Target, the 3-hydroxyacyl-[acyl-carrier-protein] dehydratase FabZ from Neorickettsia: MGAGDVLLSREEIKKRIPHRDPFLFLDEVVKIDRESQSIVCRWKPASNAWFFQGHFPGFPITPGVLLIEALAQAAGVYAMMTVEEKYHKKPFFFASIEKAKFKKPVLPDTQLLLNATLLKKSMNFWKFEAGAYIADELCVEATIMATIQSE

Starting nanobody: QVQLQESGGGLVQPGGSLRLSCAASGFTASLTQLGWFRQAPGKEREFVAASSRSGGSTNYADSVKGRFTISTDNAKNTVYLQMNSLNSGDTAVYYCAARHAIKDVSSGLSSYTYWGQGTQVTVSS

Backbone model:
């Protein structure tokens, strides 16, 4: 599979994480790299998405917190690819969000690449460095720690 | 923009040890993997070792397995190469390299995007 090809469709993503519309912010996975322990997903926030109605009337901008959520969903897909299928679709909870920076606004219909790179895994906790990109330009970054619900 | 700075090179006797460091600065959130390459005079640059950011995935060239150890310190954005049991075949300029999070998706090719200036390691026999 060449770079940029769809590795997992939106329907295949739904088999790995429990998120659903209107709170699924991944369109497809385009890379899973075991050597770098990283994932790249695509998301294009559609101009008719619910959150643009109130954020902000007259000048729609993708909410920064939803960009962080999208990054966490990308990290969740990676984490779920490393565990047994019986854990798929279990809730993936934030433990912390650190060093979040919002460098450029993301307008409607902007194609994003969403990366998550594993920094540390300890038992059922994963720590990722994550970033959202417009082309090659980083627009949002954060360090995300999360866990899969075991009980 | 990312900058990589190597240090720790030098002159060492056969059988000796050195520890190389590579500090990444600037836009380091974009990096997924850090590694080391080397180039001896008149030879092509060759892969030495690479590590994921977590340290959970490491790879080594066959010629250095068991002698070299790569490790990472994400708090300092630094990767290390511990080189033990050095021999004359290890004499080279050692380069730190790093992969960008998304550039190989956009280019269609896996490659190291960022490179340091190199540090000389000389094993005198």
């Amino acid at each position: 599979m060449g770079a940029g090809d769809v590795l997992l469709s939106r329907e295949e993503i739904k088999k790995r994480i429990p998120h659903r519309d209107p709170f699924l912010f991944l369109d497809e996975v385009v890379k899973i790299d075991r050597e770098s322990q990283s994932i790249v997903c695509r998301w294009k926030p559609a101009s008719n998405a619910w959150f643009f109605q109130g954020h902000f009337p007259g000048f729609p901008i993708t909410p920064g917190v939803l960009l962080i959520e999208a990054l966490a969903q990308a990290a969740g897909v990676y984490a779920m690819m490393t565990v047994e299928e019986k854990y798929h679709k279990k809730p993936f909870f934030f433990a912390s969000i650190e060093k979040a920076k919002f460098k450029k606004p993301v307008l409607p219909d902007t194609q994003l690449l969403l990366n998550a790179t594993l920094l540390k895994k300890s038992m059922n906790f994963w720590k990722f460095e994550a970033g959202a990109y417009i082309a090659d330009e980083l627009c949002v970054e954060a360090t995300i720690m999360a866990t899969i619900q075991s009980e | 923009q990312v900058q990589l700075q190597e240090s720790g090179g030098g002159l060492v006797q056969p059988g000796g040890s050195l520890r190389l460091s590579c500090a990444a600065s600037g836009f380091t959130a974009s990096l997924t993997q850090l590694g080391w390459f080397r180039q001896a005079p008149g030879k092509e640059r060759e892969f030495v070792a690479a590590s994921s950011r977590s340290g959970g995935s490491t790879n080594y060239a066959d010629s250095v397995k068991g002698r070299f150890t790569i490790s990472t310190d994400n708090a300092k954005n630094t990767v290390y190469l511990q080189m033990n049991s050095l021999n004359s075949g290890d004499t080279a300029v050692y380069y730190c390299a790093a992969r960008h999070a998304i550039k190989d998706v956009s280019s269609g090719l896996s490659s190291y995007t960022y490179w340091g200036q190199g540090t000389q390691v000389t094993v005198s026999s």

The site is mostly β-strand, with adjoining loops. The binder's CDR1 lies near the target's Ser38, Thr117 and Glu129, CDR2 meets Gln37 and Leu119, and CDR3 covers Val40, Leu113 and Tyr133, between charged Lys31 and Asp136. Numbering is sequential along each chain, with no antibody scheme. All structures and binding effects here are predicted; none are measured. Each mutant is compared with the parent, the best design so far, and is dropped unless it improves on it.

For binding the target, F27L, G56S and G108L are predicted to make the binder inferior to the parent. Ser56 in CDR2 gains a hydrogen bond to the target's Gln37, while Leu27 and Leu108 contribute little contact. Although CDR1's Ala29 gains contacts, CDR3 loses its salt bridge to the target's Asp33 and some packing, which may outweigh the gains.

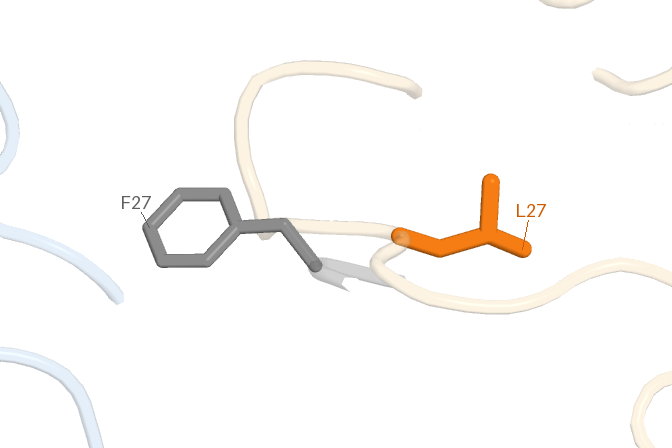
F27L, with the parent overlaid on the new pose and no target residue near enough to draw; close-ups show old side chains gray, new ones orange and target residues blue. Here and below, any dashes link polar atoms that lie close in one sampled model; the text goes by what most predictions agree on, which may be fewer bonds.

Following L31F, Q33D and K103R, the target is predicted to be bound better. In CDR3, Arg103 forms a salt bridge with the target's Asp136, where lysine only packed. The new CDR1 side chains keep their predecessors' contacts, but nearby Thr28 and the Ala29 backbone gain hydrogen bonds to the target's Glu129 and Tyr133. These gains plausibly offset losses elsewhere, including Arg99's salt bridge. This mutant becomes the parent.

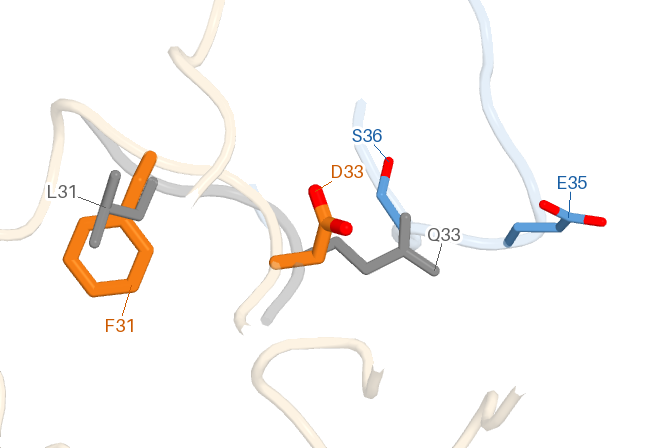
Q33D and L31F, with target Glu35 and Ser36.

S30N, H100D and D104W make predicted binding much weaker. The mutant has no reliable pose, so any explanation rests on the parent's contacts. Ser30 and His100 only graze the target, but tryptophan cannot replace Asp104's salt bridge to the target's Lys31, a plausible cost.

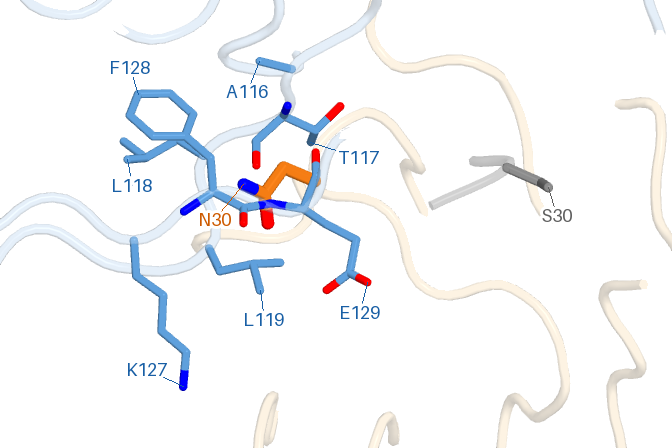
S30N on the parent's pose, with target Thr117, Leu119 and Glu129.

Modeled next are S30D, S57L and S106N, which appear to impair binding severely, leaving the placement uncertain. In the parent, Ser57 hydrogen-bonds to the backbone of the target's Glu35, and Ser106 to Asp136. Leucine has no hydroxyl and asparagine has a different reach, so both bonds may suffer.

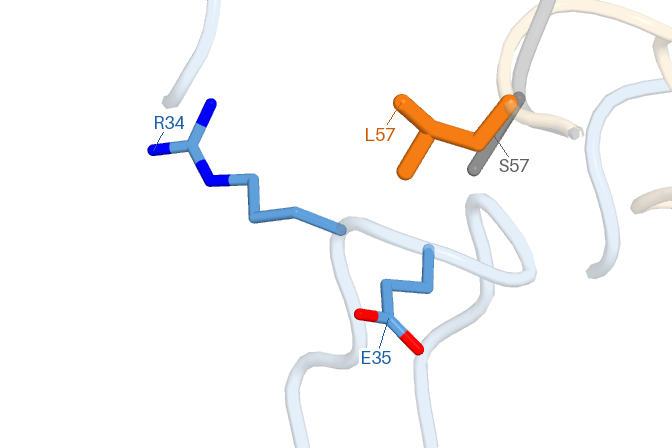
S57L on the parent's pose, with target Arg34 and Glu35.

With F31Y, R53A and S54R, the binder is expected to be far inferior to the parent, and no dependable pose emerges. Alanine removes the long side chain that CDR2 lays against the target's Thr117 and Leu119. Arginine may also be too large where Ser54 bonds to the target's Gln37.

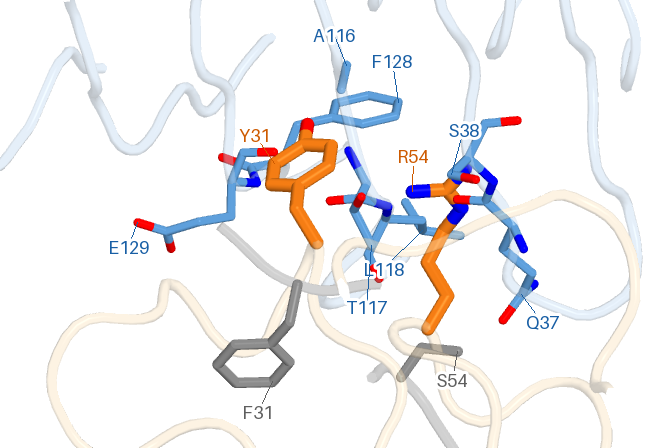
S54R and F31Y on the parent's pose, with target Gln37, Thr117 and Leu118.

Following T32A, D33A and A101P, predicted binding is worse. Ala33 and Pro101 still pack against the target's Ser36 and Asn115, but the shorter Ala32 only brushes Ser38. Phe27 also loses packing. A looser CDR1 may be responsible, even though Arg99 recovers its salt bridge.

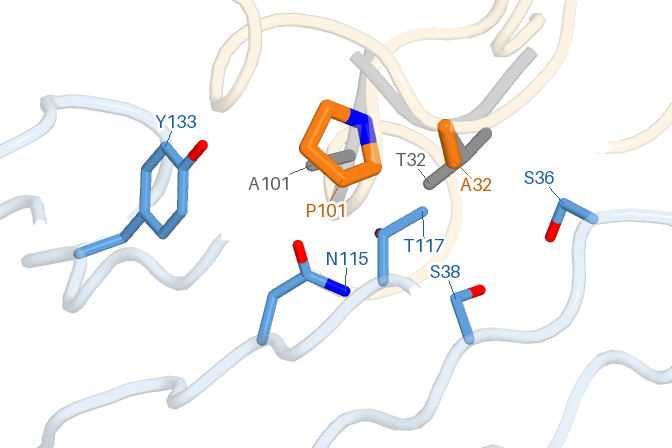
A101P and T32A, with target Ser38, Asn115 and Thr117.

A29P, T32I and I102P make predicted binding much weaker, with no settled pose. Proline lacks a backbone NH and restricts loop shape. That could disturb both Ala29, whose backbone bonds to the target's Tyr133, and Ile102, which covers the target's hydrophobic Val40 and Leu113.

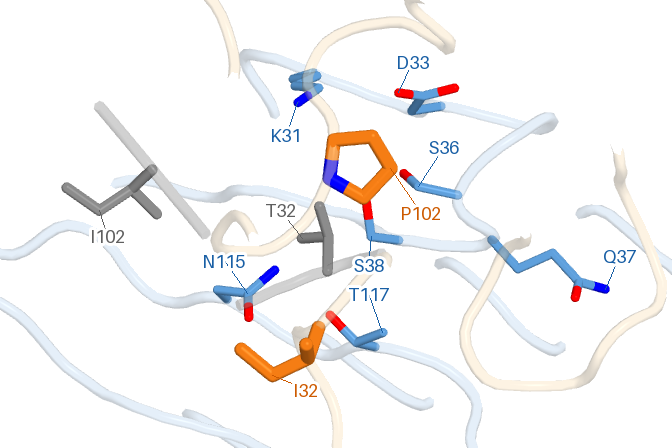
I102P and T32I on the parent's pose, with target Lys31, Ser38 and Asn115.

T28S, A101I and I102V appear in the model to impair binding severely, and the binder cannot be placed reliably. Serine retains the hydroxyl that Thr28 offers the target's Glu129. The likelier trouble is in CDR3, with added bulk against the target's Asn115 and a shorter reach toward Val40 and Leu113.

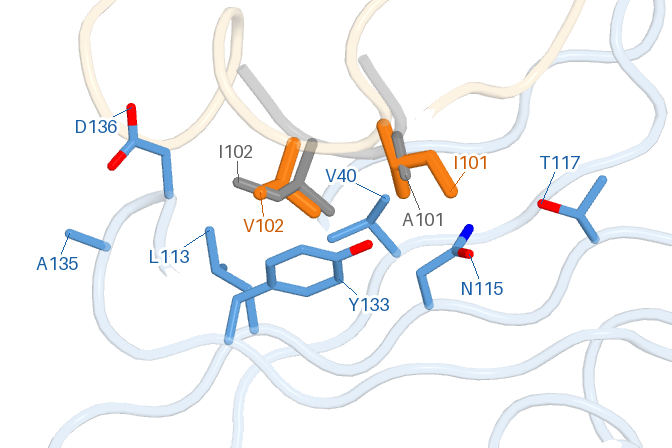
I102V and A101I, with target Val40, Leu113 and Asn115.

F27V, S30N and R103K are predicted to make the binder superior to the parent. Asn30 hydrogen-bonds to the target's Tyr133, which serine only grazed, and the Ala29 backbone gains a bond to Glu129. Val27 gives up most of phenylalanine's packing, and Lys103 loses the salt bridge to the target's Asp136, so neither contact seems essential. The added CDR1 bonds may explain the gain, and S30N evidently need not cause the collapse seen when it accompanied H100D and D104W. This mutant becomes the parent.

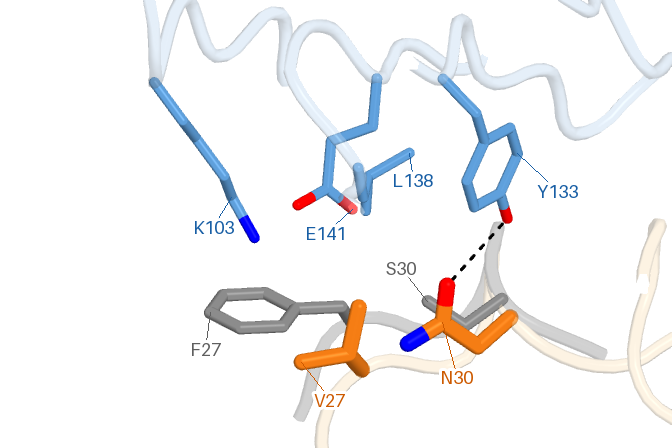
F27V and S30N, with target Lys103, Tyr133, Leu138 and Glu141.

Following G56S, A101V and D104N, the target is predicted to be bound less well. Ser56 again bonds to the target's Gln37, and Val101 extends its packing to Tyr133. However, neutral Asn104 loses the salt bridge to the target's Lys31, while Val105 and Thr32 lose packing. The charge pair may help seat CDR3.

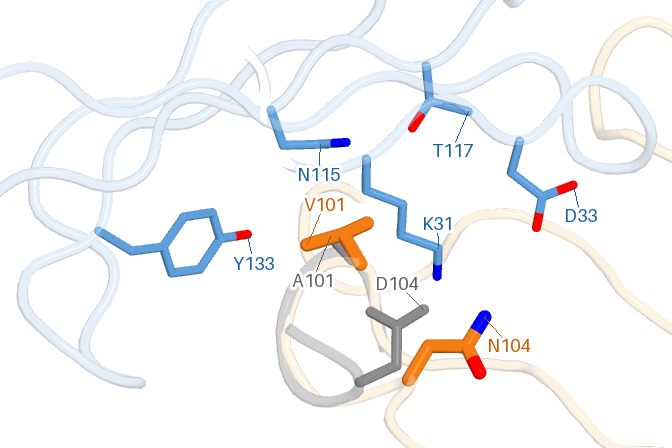
A101V and D104N, with target Lys31, Asn115 and Tyr133.

T28V, T32D and V105L make predicted binding much weaker and leave the pose unresolved. Valine cannot make Thr28's hydrogen bond to the target's Glu129, and Asp32 brings a charge to the contact with Ser38. Leucine may also fit poorly where Val105 nestles against the target's Val30, Val40 and Leu113.

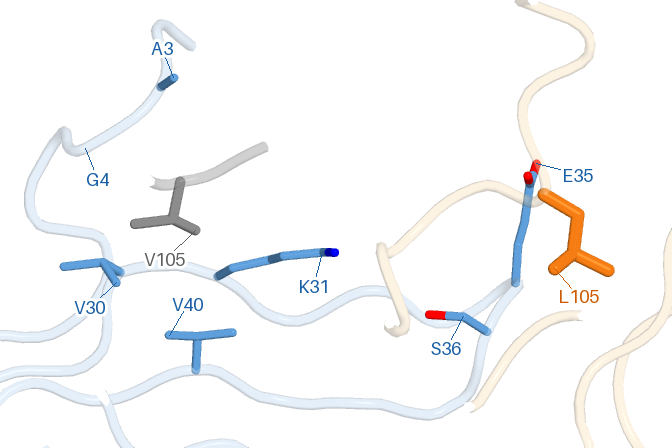
V105L on the parent's pose, with target Val30, Lys31 and Val40.

Modeled here are F31H, A101I and G108W, which appear to impair binding severely, giving no trustworthy pose. Phe31 and Gly108 hardly reach the target, so their contacts explain little. Isoleucine at 101 may crowd the target's Asn115, where the smaller proline and valine could still pack.

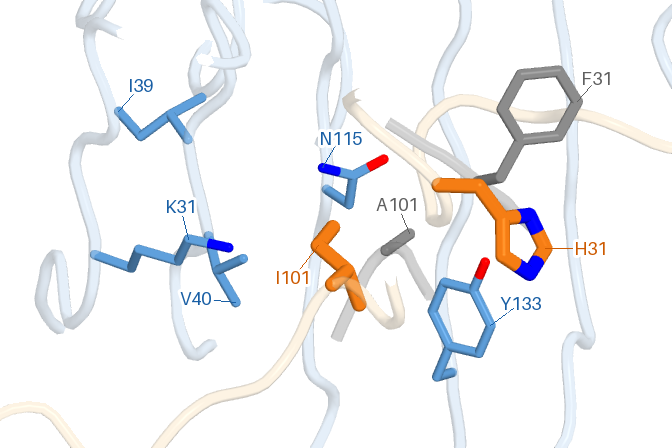
A101I and F31H on the parent's pose, with target Val40, Asn115 and Tyr133.

S52L, I102L and D104N are expected to make the binder far inferior to the parent, with no clear placement. Leu52 cannot keep serine's hydrogen bond to the target's Gln37, and Leu102 reshapes the hydrophobic contact. D104N was previously compatible with a pose, so it is unlikely to be the whole explanation.

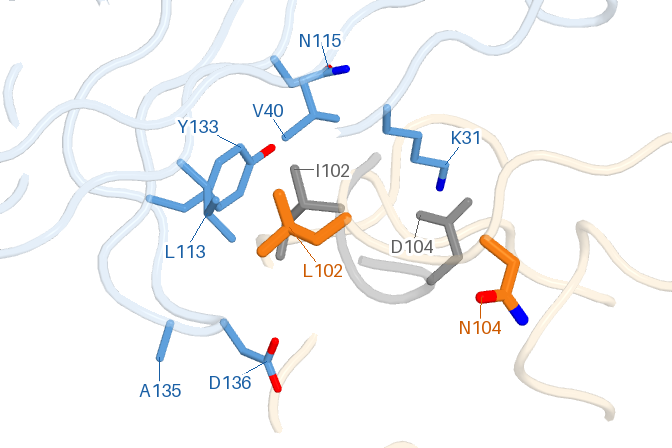
I102L and D104N, with target Lys31, Val40 and Leu113.

Following R53N, S57Y and V105S, predicted binding is much worse and the pose is uncertain. Asparagine cannot form Arg53's salt bridge with the target's Glu129. Tyrosine is bulky where Ser57 bonds to the backbone of the target's Arg34 and Glu35, and Ser105 turns a hydrophobic contact polar. Any of these could matter.

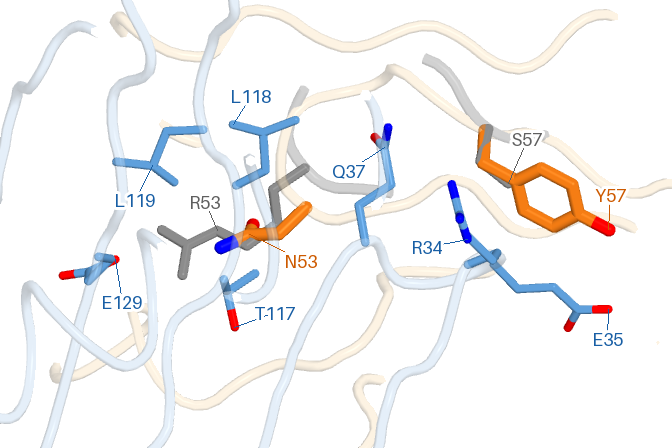
S57Y and R53N on the parent's pose, with target Arg34, Glu35 and Glu129.

V27F, D33A and G108D make predicted binding much weaker, with no reliable pose. The contacts offer little explanation: Phe27 and Ala33 both appeared in earlier designs that had poses, and Gly108 only skims the target's Ala3. Loop conformation may be involved.

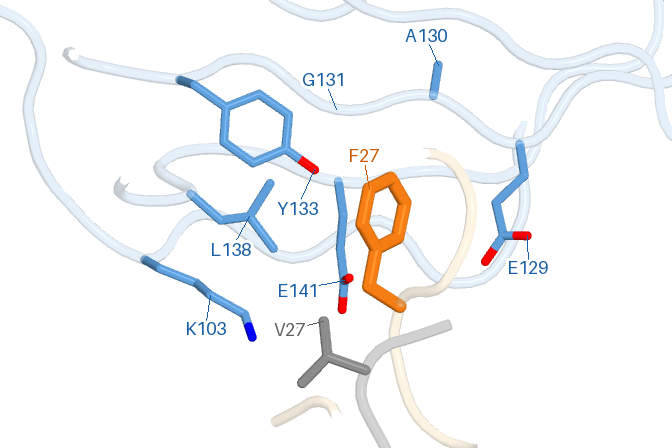
V27F, with target Lys103, Leu138 and Glu141.

T32P, H100R and I102V appear in the model to impair binding severely, without a convincing placement. Proline may distort CDR1 beside the target's Ser38, and arginine replaces the histidine ring resting on Tyr133. Valine again shortens the hydrophobic side chain at 102.

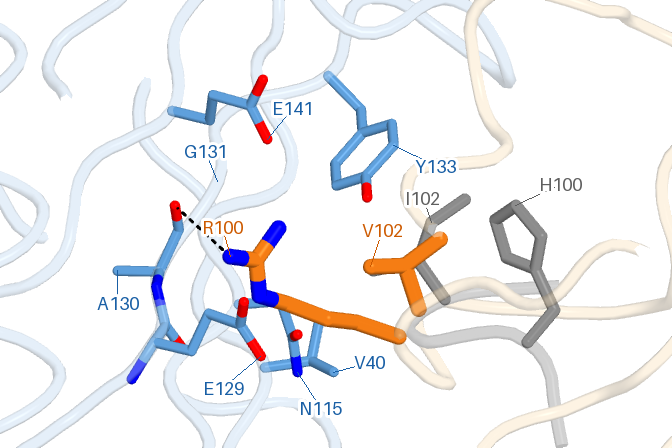
I102V and H100R, with target Val40, Asn115 and Tyr133.

With S54N, G56S and R99F, the binder is predicted to be far inferior to the parent, and its pose is unresolved. Phenylalanine removes Arg99's salt bridge to the target's Asp33, though an earlier parent managed without it. Asn54 may crowd the space that serine occupies beside the target's Gln37 and Leu118.

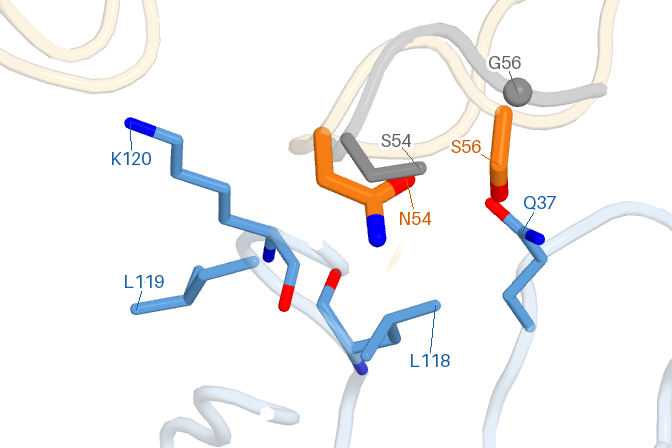
S54N and G56S on the parent's pose, with target Gln37, Leu118 and Leu119.

Following S52T, S54Y and S57D, predicted binding is much worse, with no dependable pose. All these CDR2 serines hydrogen-bond to the target, at Gln37 or the Arg34–Glu35 backbone. Larger side chains may not fit, and Asp57 could be repelled by the target's Glu35.

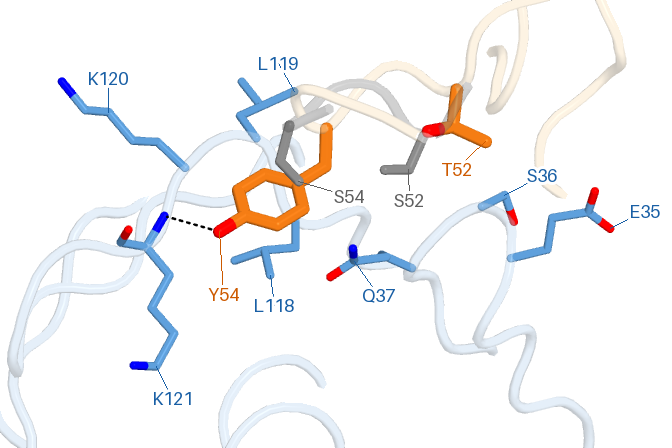
S54Y and S52T, with target Glu35, Gln37 and Leu119.

The best design carries F27V, S30N, L31F and Q33D, all in CDR1. It has a confidently modeled interface and is predicted to bind better than the starting nanobody.

Final sequence: QVQLQESGGGLVQPGGSLRLSCAASGVTANFTDLGWFRQAPGKEREFVAASSRSGGSTNYADSVKGRFTISTDNAKNTVYLQMNSLNSGDTAVYYCAARHAIKDVSSGLSSYTYWGQGTQVTVSS

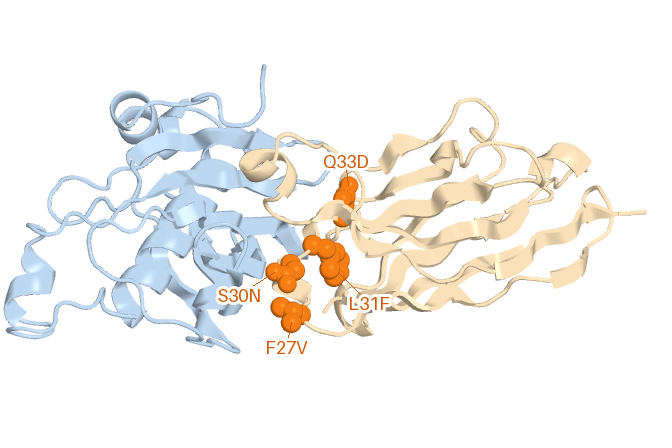
The final complex, with the target pale blue, the binder pale orange and side chains that differ from the start as orange spheres.

Substitutions always came in groups, so preferences at single positions remain inferences. In CDR1, the predictions favor hydrogen bonds to the target's Glu129 and Tyr133, supplied by Thr28, the Ala29 backbone and Asn30, with Thr32 against the target's Ser38. In CDR2, they favor small serines at 52, 54 and 57, facing the target's Gln37 and neighboring loop, and the long, positive Arg53 reaching across Leu119 to Glu129. In CDR3, they favor a small residue at 101, branched hydrophobic Ile102 and Val105 on the target's Val40 and Leu113, and negative Asp104 opposite the target's Lys31.

The predictions argue against enlarging the CDR2 serines, putting proline in these loops, reshaping the hydrophobic pair or removing the charge at 104. An extra contact is not enough by itself: Ser56 can bond to the target's Gln37, yet every mutant carrying it is predicted to bind worse than its parent.